Changing a nanobody against a Streptomyces KTSC domain-containing protein

Target sequence: MALSVSSDREWIIRNAKGRKFVYESAAEAFGELHEYGEGAVVLTREVYRGMFRTKPVTDWQEVAPPTATPEVEG

Starting nanobody, numbered sequentially along the chain: EVQLAESGGGLVEPGGSLRLSCAASGRIGSLLIMGWGRQAPGKQRELVATITTFGKTEYVDSVKGRFTISRDNAKNTVYLQMNSLKPEDTAVYYCNALTLGDDDDYDDSWGQGTQVTVSS

This is the structural model for those sequences.
């Protein structure tokens, strides 16, 4: 059995003052990013999630905004 | 900082049910996980159930199938439904929250506790 030492991801918006707000996914974060003003960025990192504990595995990495118009041709 | 307010503890017969509630307020945009711990007299506090802000749940084995954690996003409130209660579930139950704090740190917050007593 592969125990899920459960690599998981955190998704956040970090505003210009460094305050962090948690989101379920990059898409949810980008959907709200416009509410945060200039200097806010979407970040992600991998975390280790053991039994009732969470520990970061990577540093925060900036997520590139989604390319516009992904579904034009259907 | 988040603030936690528990309610719903009490005295119940073995086999009975009880529902605990915990409302979070304050810096709720940084909440990652809420949950419940318990501490019986003379024992260490143990986490029993957690739920992420996105609905993923975890339970310790001793409560699986009997306890259900759930949340109400509109009220920033989590619930612990405790069914089939046993005397060994007697403890002070504490609400717990994990928030993403400074830089790489997590902040771990606990409520004041609510007594659950399972006794005839």
């Amino acid at each position: 059995m592969a125990l899920s030492v459960s690599s998981d991801r955190e998704w956040i918006i970090r505003n210009a003052k460094g305050r962090k707000f948690v989101y379920e996914s990059a898409a949810e974060a980008f959907g709200e990013l416009h509410e945060y003003g200039e200097g806010a960025v979407v970040l992600t990192r991998e975390v280790y999630r053991g039994m009732f504990r969470t520990k970061p595995v990577t540093d925060w990495q900036e997520v590139a905004p989604p390319t516009a118009t992904p579904e034009v041709e259907g | 900082e988040v603030q936690l307010a528990e309610s719903g503890g009490g005295l119940v017969e073995p086999g009975g049910s009880l529902r605990l509630s915990c409302a979070a307020s304050g810096r709720i945009g940084s909440l990652l996980i809420m949950g419940w711990g318990r501490q019986a007299p003379g024992k260490q506090r143990e986490l029993v159930a957690t739920i992420t802000t996105f609905g993923k749940t975890e339970y310790v084995d001793s409560v699986k199938g009997r306890f259900t954690i759930s949340r109400d996003n509109a009220k920033n409130t989590v619930y612990l439904q405790m069914n089939s209660l046993k005397p060994e579930d007697t403890a002070v139950y504490y609400c717990n929250a994990l928030t993403l704090g400074d830089d790489d740190d997590y902040d771990d917050s606990w409520g004041q506790g609510t007594q659950v007593t399972v006794s005839s």

All structures and effects on binding here come from computational prediction, not from measurement.

Carrying L31→I, the complex is predicted to be about as stable as with the starting nanobody. Either side chain at this CDR1 position only grazes the target's V22, so reshaping it probably matters little. The starting sequence remains the working design.

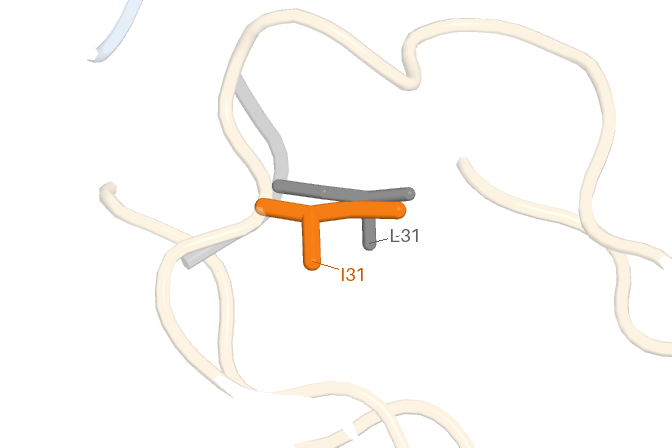
L31→I, with no target residue near enough to draw; close-ups show old side chains in gray, new ones in orange and target residues in blue. In every panel, a dashed line is a polar contact in that particular model; the discussion ignores those that don't recur across predictions.

The next mutant, Y106→V in CDR3, is predicted to bind more weakly than the working design. The tyrosine hydrogen-bonds to the target's E10 and R45 and lies against E10, T54 and P56. Valine has neither the hydroxyl nor the reach, which may be why this mutant cannot be placed reliably on the target.

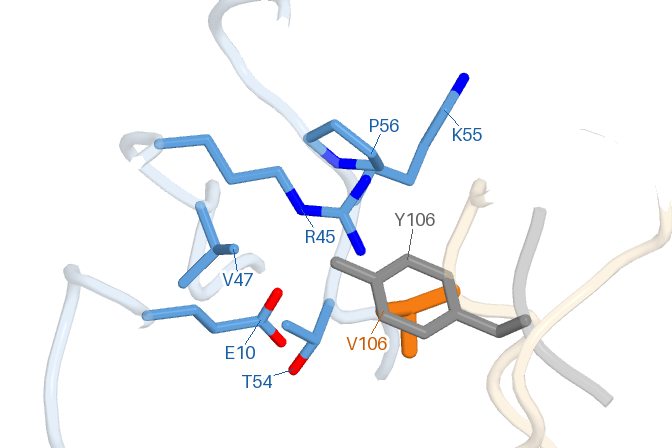
Y106→V beside target residues E10, R45, V47, T54, K55 and P56.

The modeled complex suggests that G29→F with G101→Y loosens binding. In CDR1, G29 pairs backbone to backbone with the target's V22, while G101 in CDR3 just brushes the target's K20. With both glycines replaced by rings, the binding mode becomes uncertain, and neither change can be singled out.

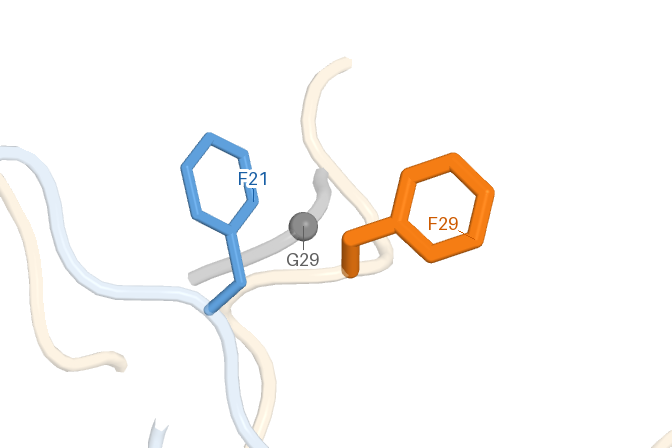
G29→F beside the target's F21.

D104→S yields a binder expected to grip the target more firmly. The CDR3 aspartate hardly reaches the target's R45 and W60, whereas the serine's backbone hydrogen-bonds to R45. Nearby, the binder's G101 gains a backbone hydrogen bond to the target's K20, and its D108 a salt bridge to the target's R53. A small, neutral residue may help this acidic loop settle. The mutant becomes the working design.

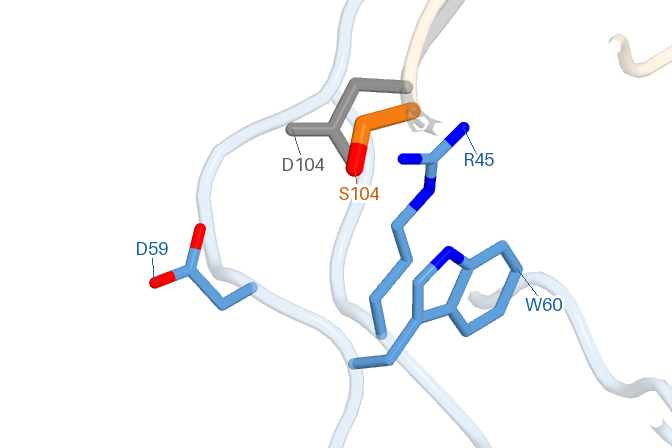
D104→S beside target residues R45, D59 and W60.

The predicted effect of L98→F on binding is favorable. Both residues rest against the target's R53 from CDR3, so the partner is unchanged. A flat aromatic ring plausibly suits arginine better, offering a broad face to its chain and positive charge. F98 is carried forward.

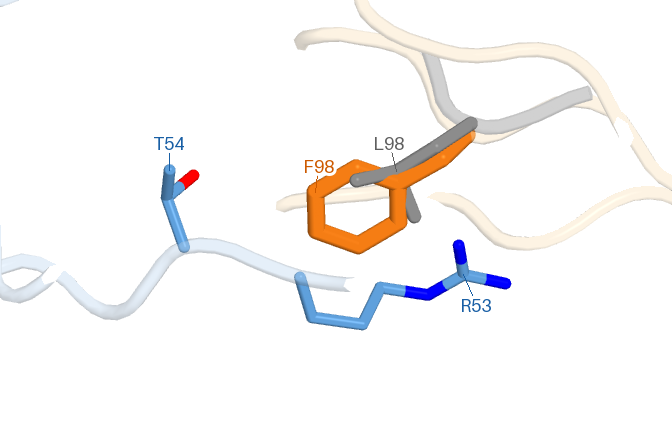
L98→F beside target residues R53 and T54.

Carrying T50→L and S104→G, the modeled complex appears far less stable than the working design's. T50 in CDR2 sits against the target's F52, and S104 supplies the backbone bond to R45. No dependable arrangement emerges for the mutant. Leucine might crowd F52, or glycine might slacken CDR3, but the pair does not separate these possibilities.

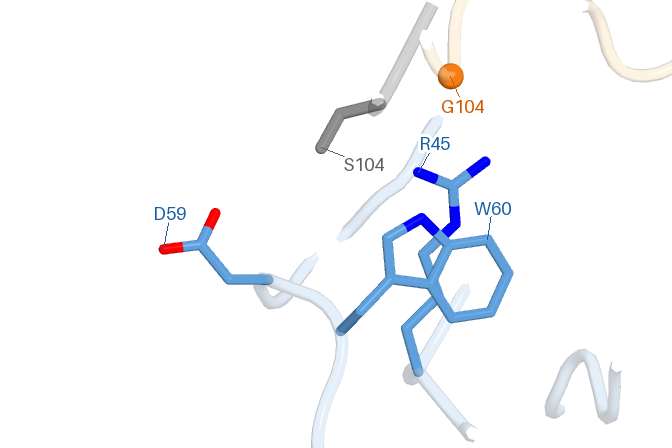
S104→G beside target residues R45, D59 and W60.

Set against the working design, D108→Y is predicted to bind much more weakly. The aspartate forms a salt bridge with the target's R53, which a bulky, neutral tyrosine cannot replace. The mutant's position on the target is unresolved, but the result suggests that this side of the arginine calls for a negative charge.

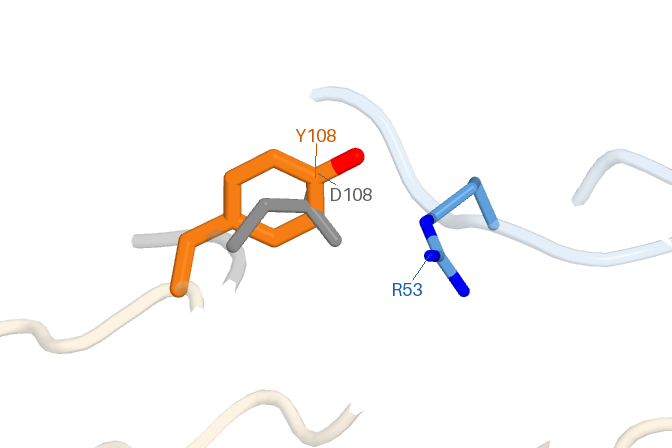
D108→Y, laid onto the earlier design's pose, beside the target's R53.

Modeling suggests that F98→D greatly loosens binding. The ring that lay against the target's R53 is gone, and no convincing complex is found. Although aspartate could in principle pair with arginine, position 98 seems to need nonpolar surface, which both leucine and phenylalanine provide.

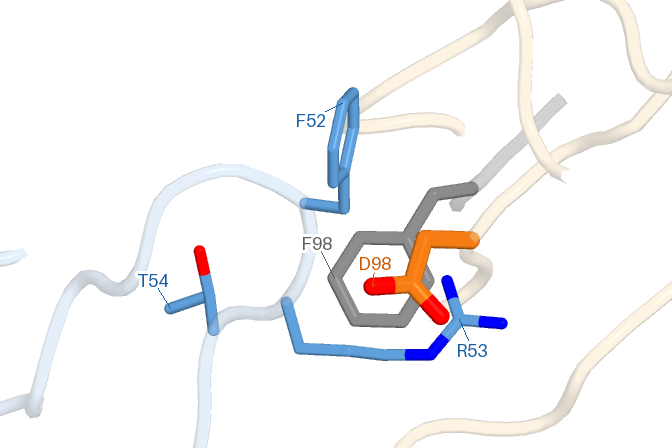
F98→D beside target residues F52, R53 and T54.

S104→L gives a binder predicted to hold the target far less firmly. Leucine leans on the target's W60, but the backbone bond to R45 disappears, and the binder's L100 leaves the target's V22. Accommodating the larger hydrophobic side chain apparently shifts CDR3 at a cost greater than the gain.

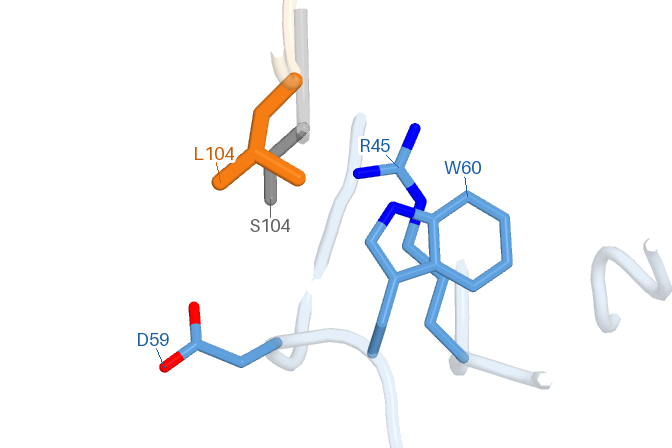
S104→L beside target residues R45, D59 and W60.

The computed effect of G29→F together with S104→D is detrimental. F29 keeps the backbone pairing with the target's V22 and adds contact with R19 and F21, while the binder's R27 comes off R19. The restored D104 trades the bond to R45 for a salt bridge with the target's K20 and a hydrogen bond to W60. These attractive-looking contacts do not explain the decline, though aspartate also trailed serine here earlier.

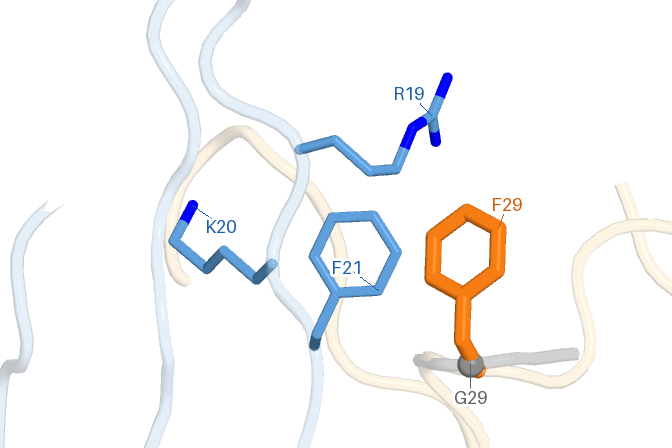
G29→F beside target residues R19, K20 and F21.

With L100→W in CDR3, the predicted complex is much less stable. Leucine fits among the target's K20, V22 and W60, whereas the tryptophan mutant has no well-defined placement. The space is probably too tight for a double ring.

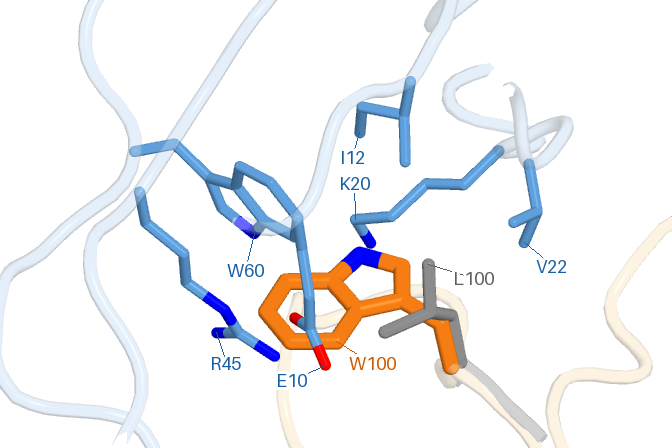
L100→W, laid onto the earlier design's pose, among target residues E10, I12, K20, V22, R45 and W60.

Compared with the working design, G29→V is expected to bind more weakly. Valine preserves the backbone pairing with the target's V22 and adds contact with F21, so the contacts offer no clear cause. Every mutant replacing G29 has fallen behind, hinting that CDR1 benefits from glycine's backbone freedom. The working design still carries only D104→S and L98→F.

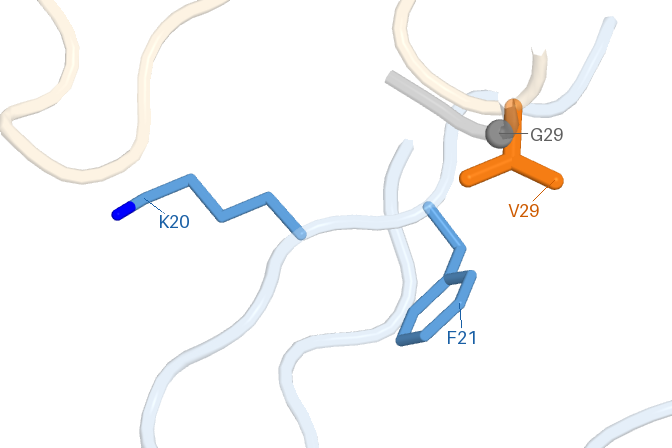
G29→V beside target residues K20 and F21.

The modeled complex indicates that L32→V with E58→G tightens binding. Both changes reduce direct contact: V32 in CDR1 only skims the target's E10 and V22, where leucine pressed against them, and G58 in CDR2 largely gives up the target's M51 and F52. Meanwhile, the binder's K56 gains a salt bridge to the target's D8. Smaller side chains may let the nanobody seat differently, but the credit cannot be divided. Both are kept.

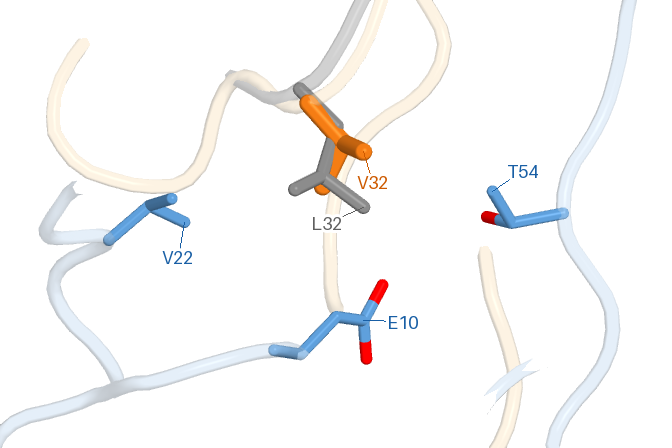
L32→V beside target residues E10, V22 and T54.

L31→I plus K56→I yields a firmer predicted grip. I31 still barely reaches the target's V22. In CDR2, I56 gives up lysine's salt bridge to the target's D8, but keeps the contact with R49 without placing a positive charge beside it. The binder's V32 and L100 now both rest on V22. Since L31→I alone was neutral in the starting sequence, relief of charge repulsion is the likelier cause. Both changes enter the working design.

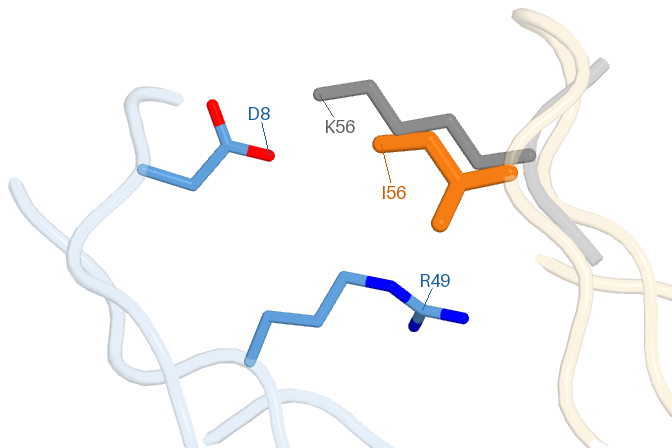
K56→I beside target residues D8 and R49.

The effect of F98→A on computed binding is strongly detrimental. Alanine makes no lasting contact where the ring covered the target's R53. The binder's V32 and L100 also slip off V22, and a salt bridge from its D105 to the target's R45 breaks. A large nonpolar residue at 98 seems to brace the wider interface.

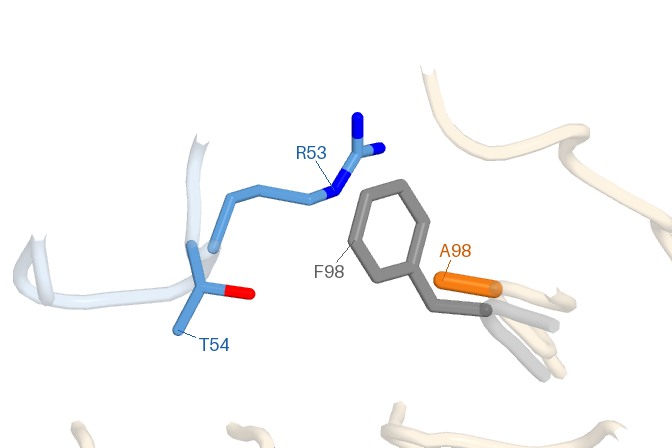
F98→A beside target residues R53 and T54.

Carrying F54→Y in CDR2, the complex appears less stable in the model. Phenylalanine spans the target's V22, Y23 and E24, but tyrosine retains only E24, and the binder's V32 loses V22 as well. The added hydroxyl may push the ring out of a close fit.

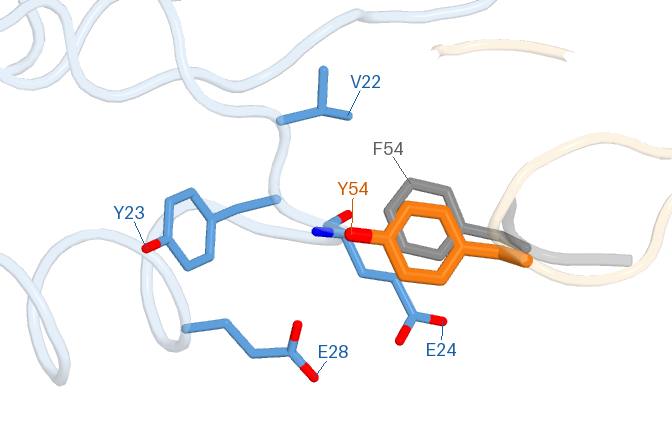
F54→Y beside target residues V22, Y23, E24 and E28.

For T50→K with F54→W, the prediction is far weaker binding than the working design's. K50 stays against the target's F52 and hydrogen-bonds to the backbone of M51. W54, like tyrosine, keeps only the target's E24. CDR3 gains backbone bonds to the target's K20 and R45, but the binder's D105 loses R45 and P56, and its V32 loses V22. An oversized ring at 54 is a plausible contributor, although lysine's share is unknown.

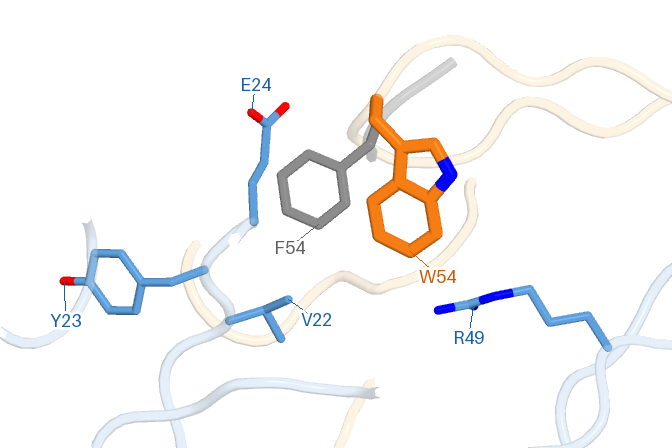
F54→W beside target residues V22, Y23, E24 and R49.

The best design overall carries L31→I, L32→V, K56→I, E58→G, L98→F and D104→S. It has a confidently modeled interface and is predicted to bind far better than the starting nanobody.

Final sequence: EVQLAESGGGLVEPGGSLRLSCAASGRIGSIVIMGWGRQAPGKQRELVATITTFGITGYVDSVKGRFTISRDNAKNTVYLQMNSLKPEDTAVYYCNAFTLGDDSDYDDSWGQGTQVTVSS

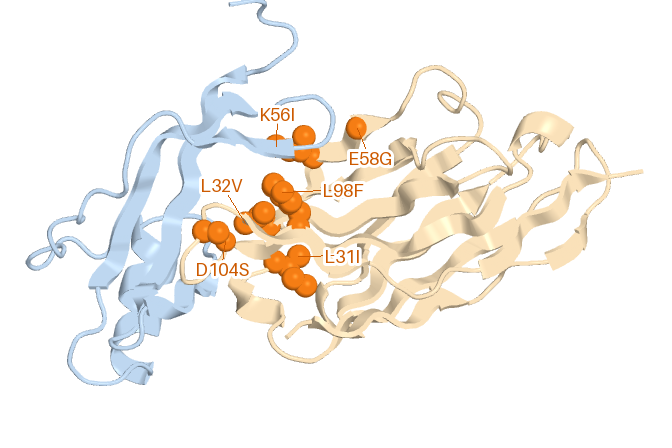
The final complex, with the target in pale blue, the binder in pale orange and side chains that differ from the start as orange spheres.

Against this target, the predictions favor meeting R53 with both an aromatic ring at binder position 98 and an aspartate at 108. They favor tyrosine at 106, hydrogen-bonding to the target's E10, R45 and T54, with the neighboring D105 pairing with R45. Around the target's V22, they favor closely fitting nonpolar residues, namely L100, F54 and V32, alongside glycine at 29 pairing through its backbone. The target's F52 is covered by the binder's L47 and T50, though neither was changed alone.

Small, neutral serine is the best residue tried at 104, and an uncharged side chain appears preferable at 56, beside the target's R49. The predictions argue against enlarging 29, 54 or 100, putting leucine at 104, or stripping away the ring at 98 or 106 or the charge at 108. Added contacts do not by themselves improve predicted binding, particularly when they displace those already in place.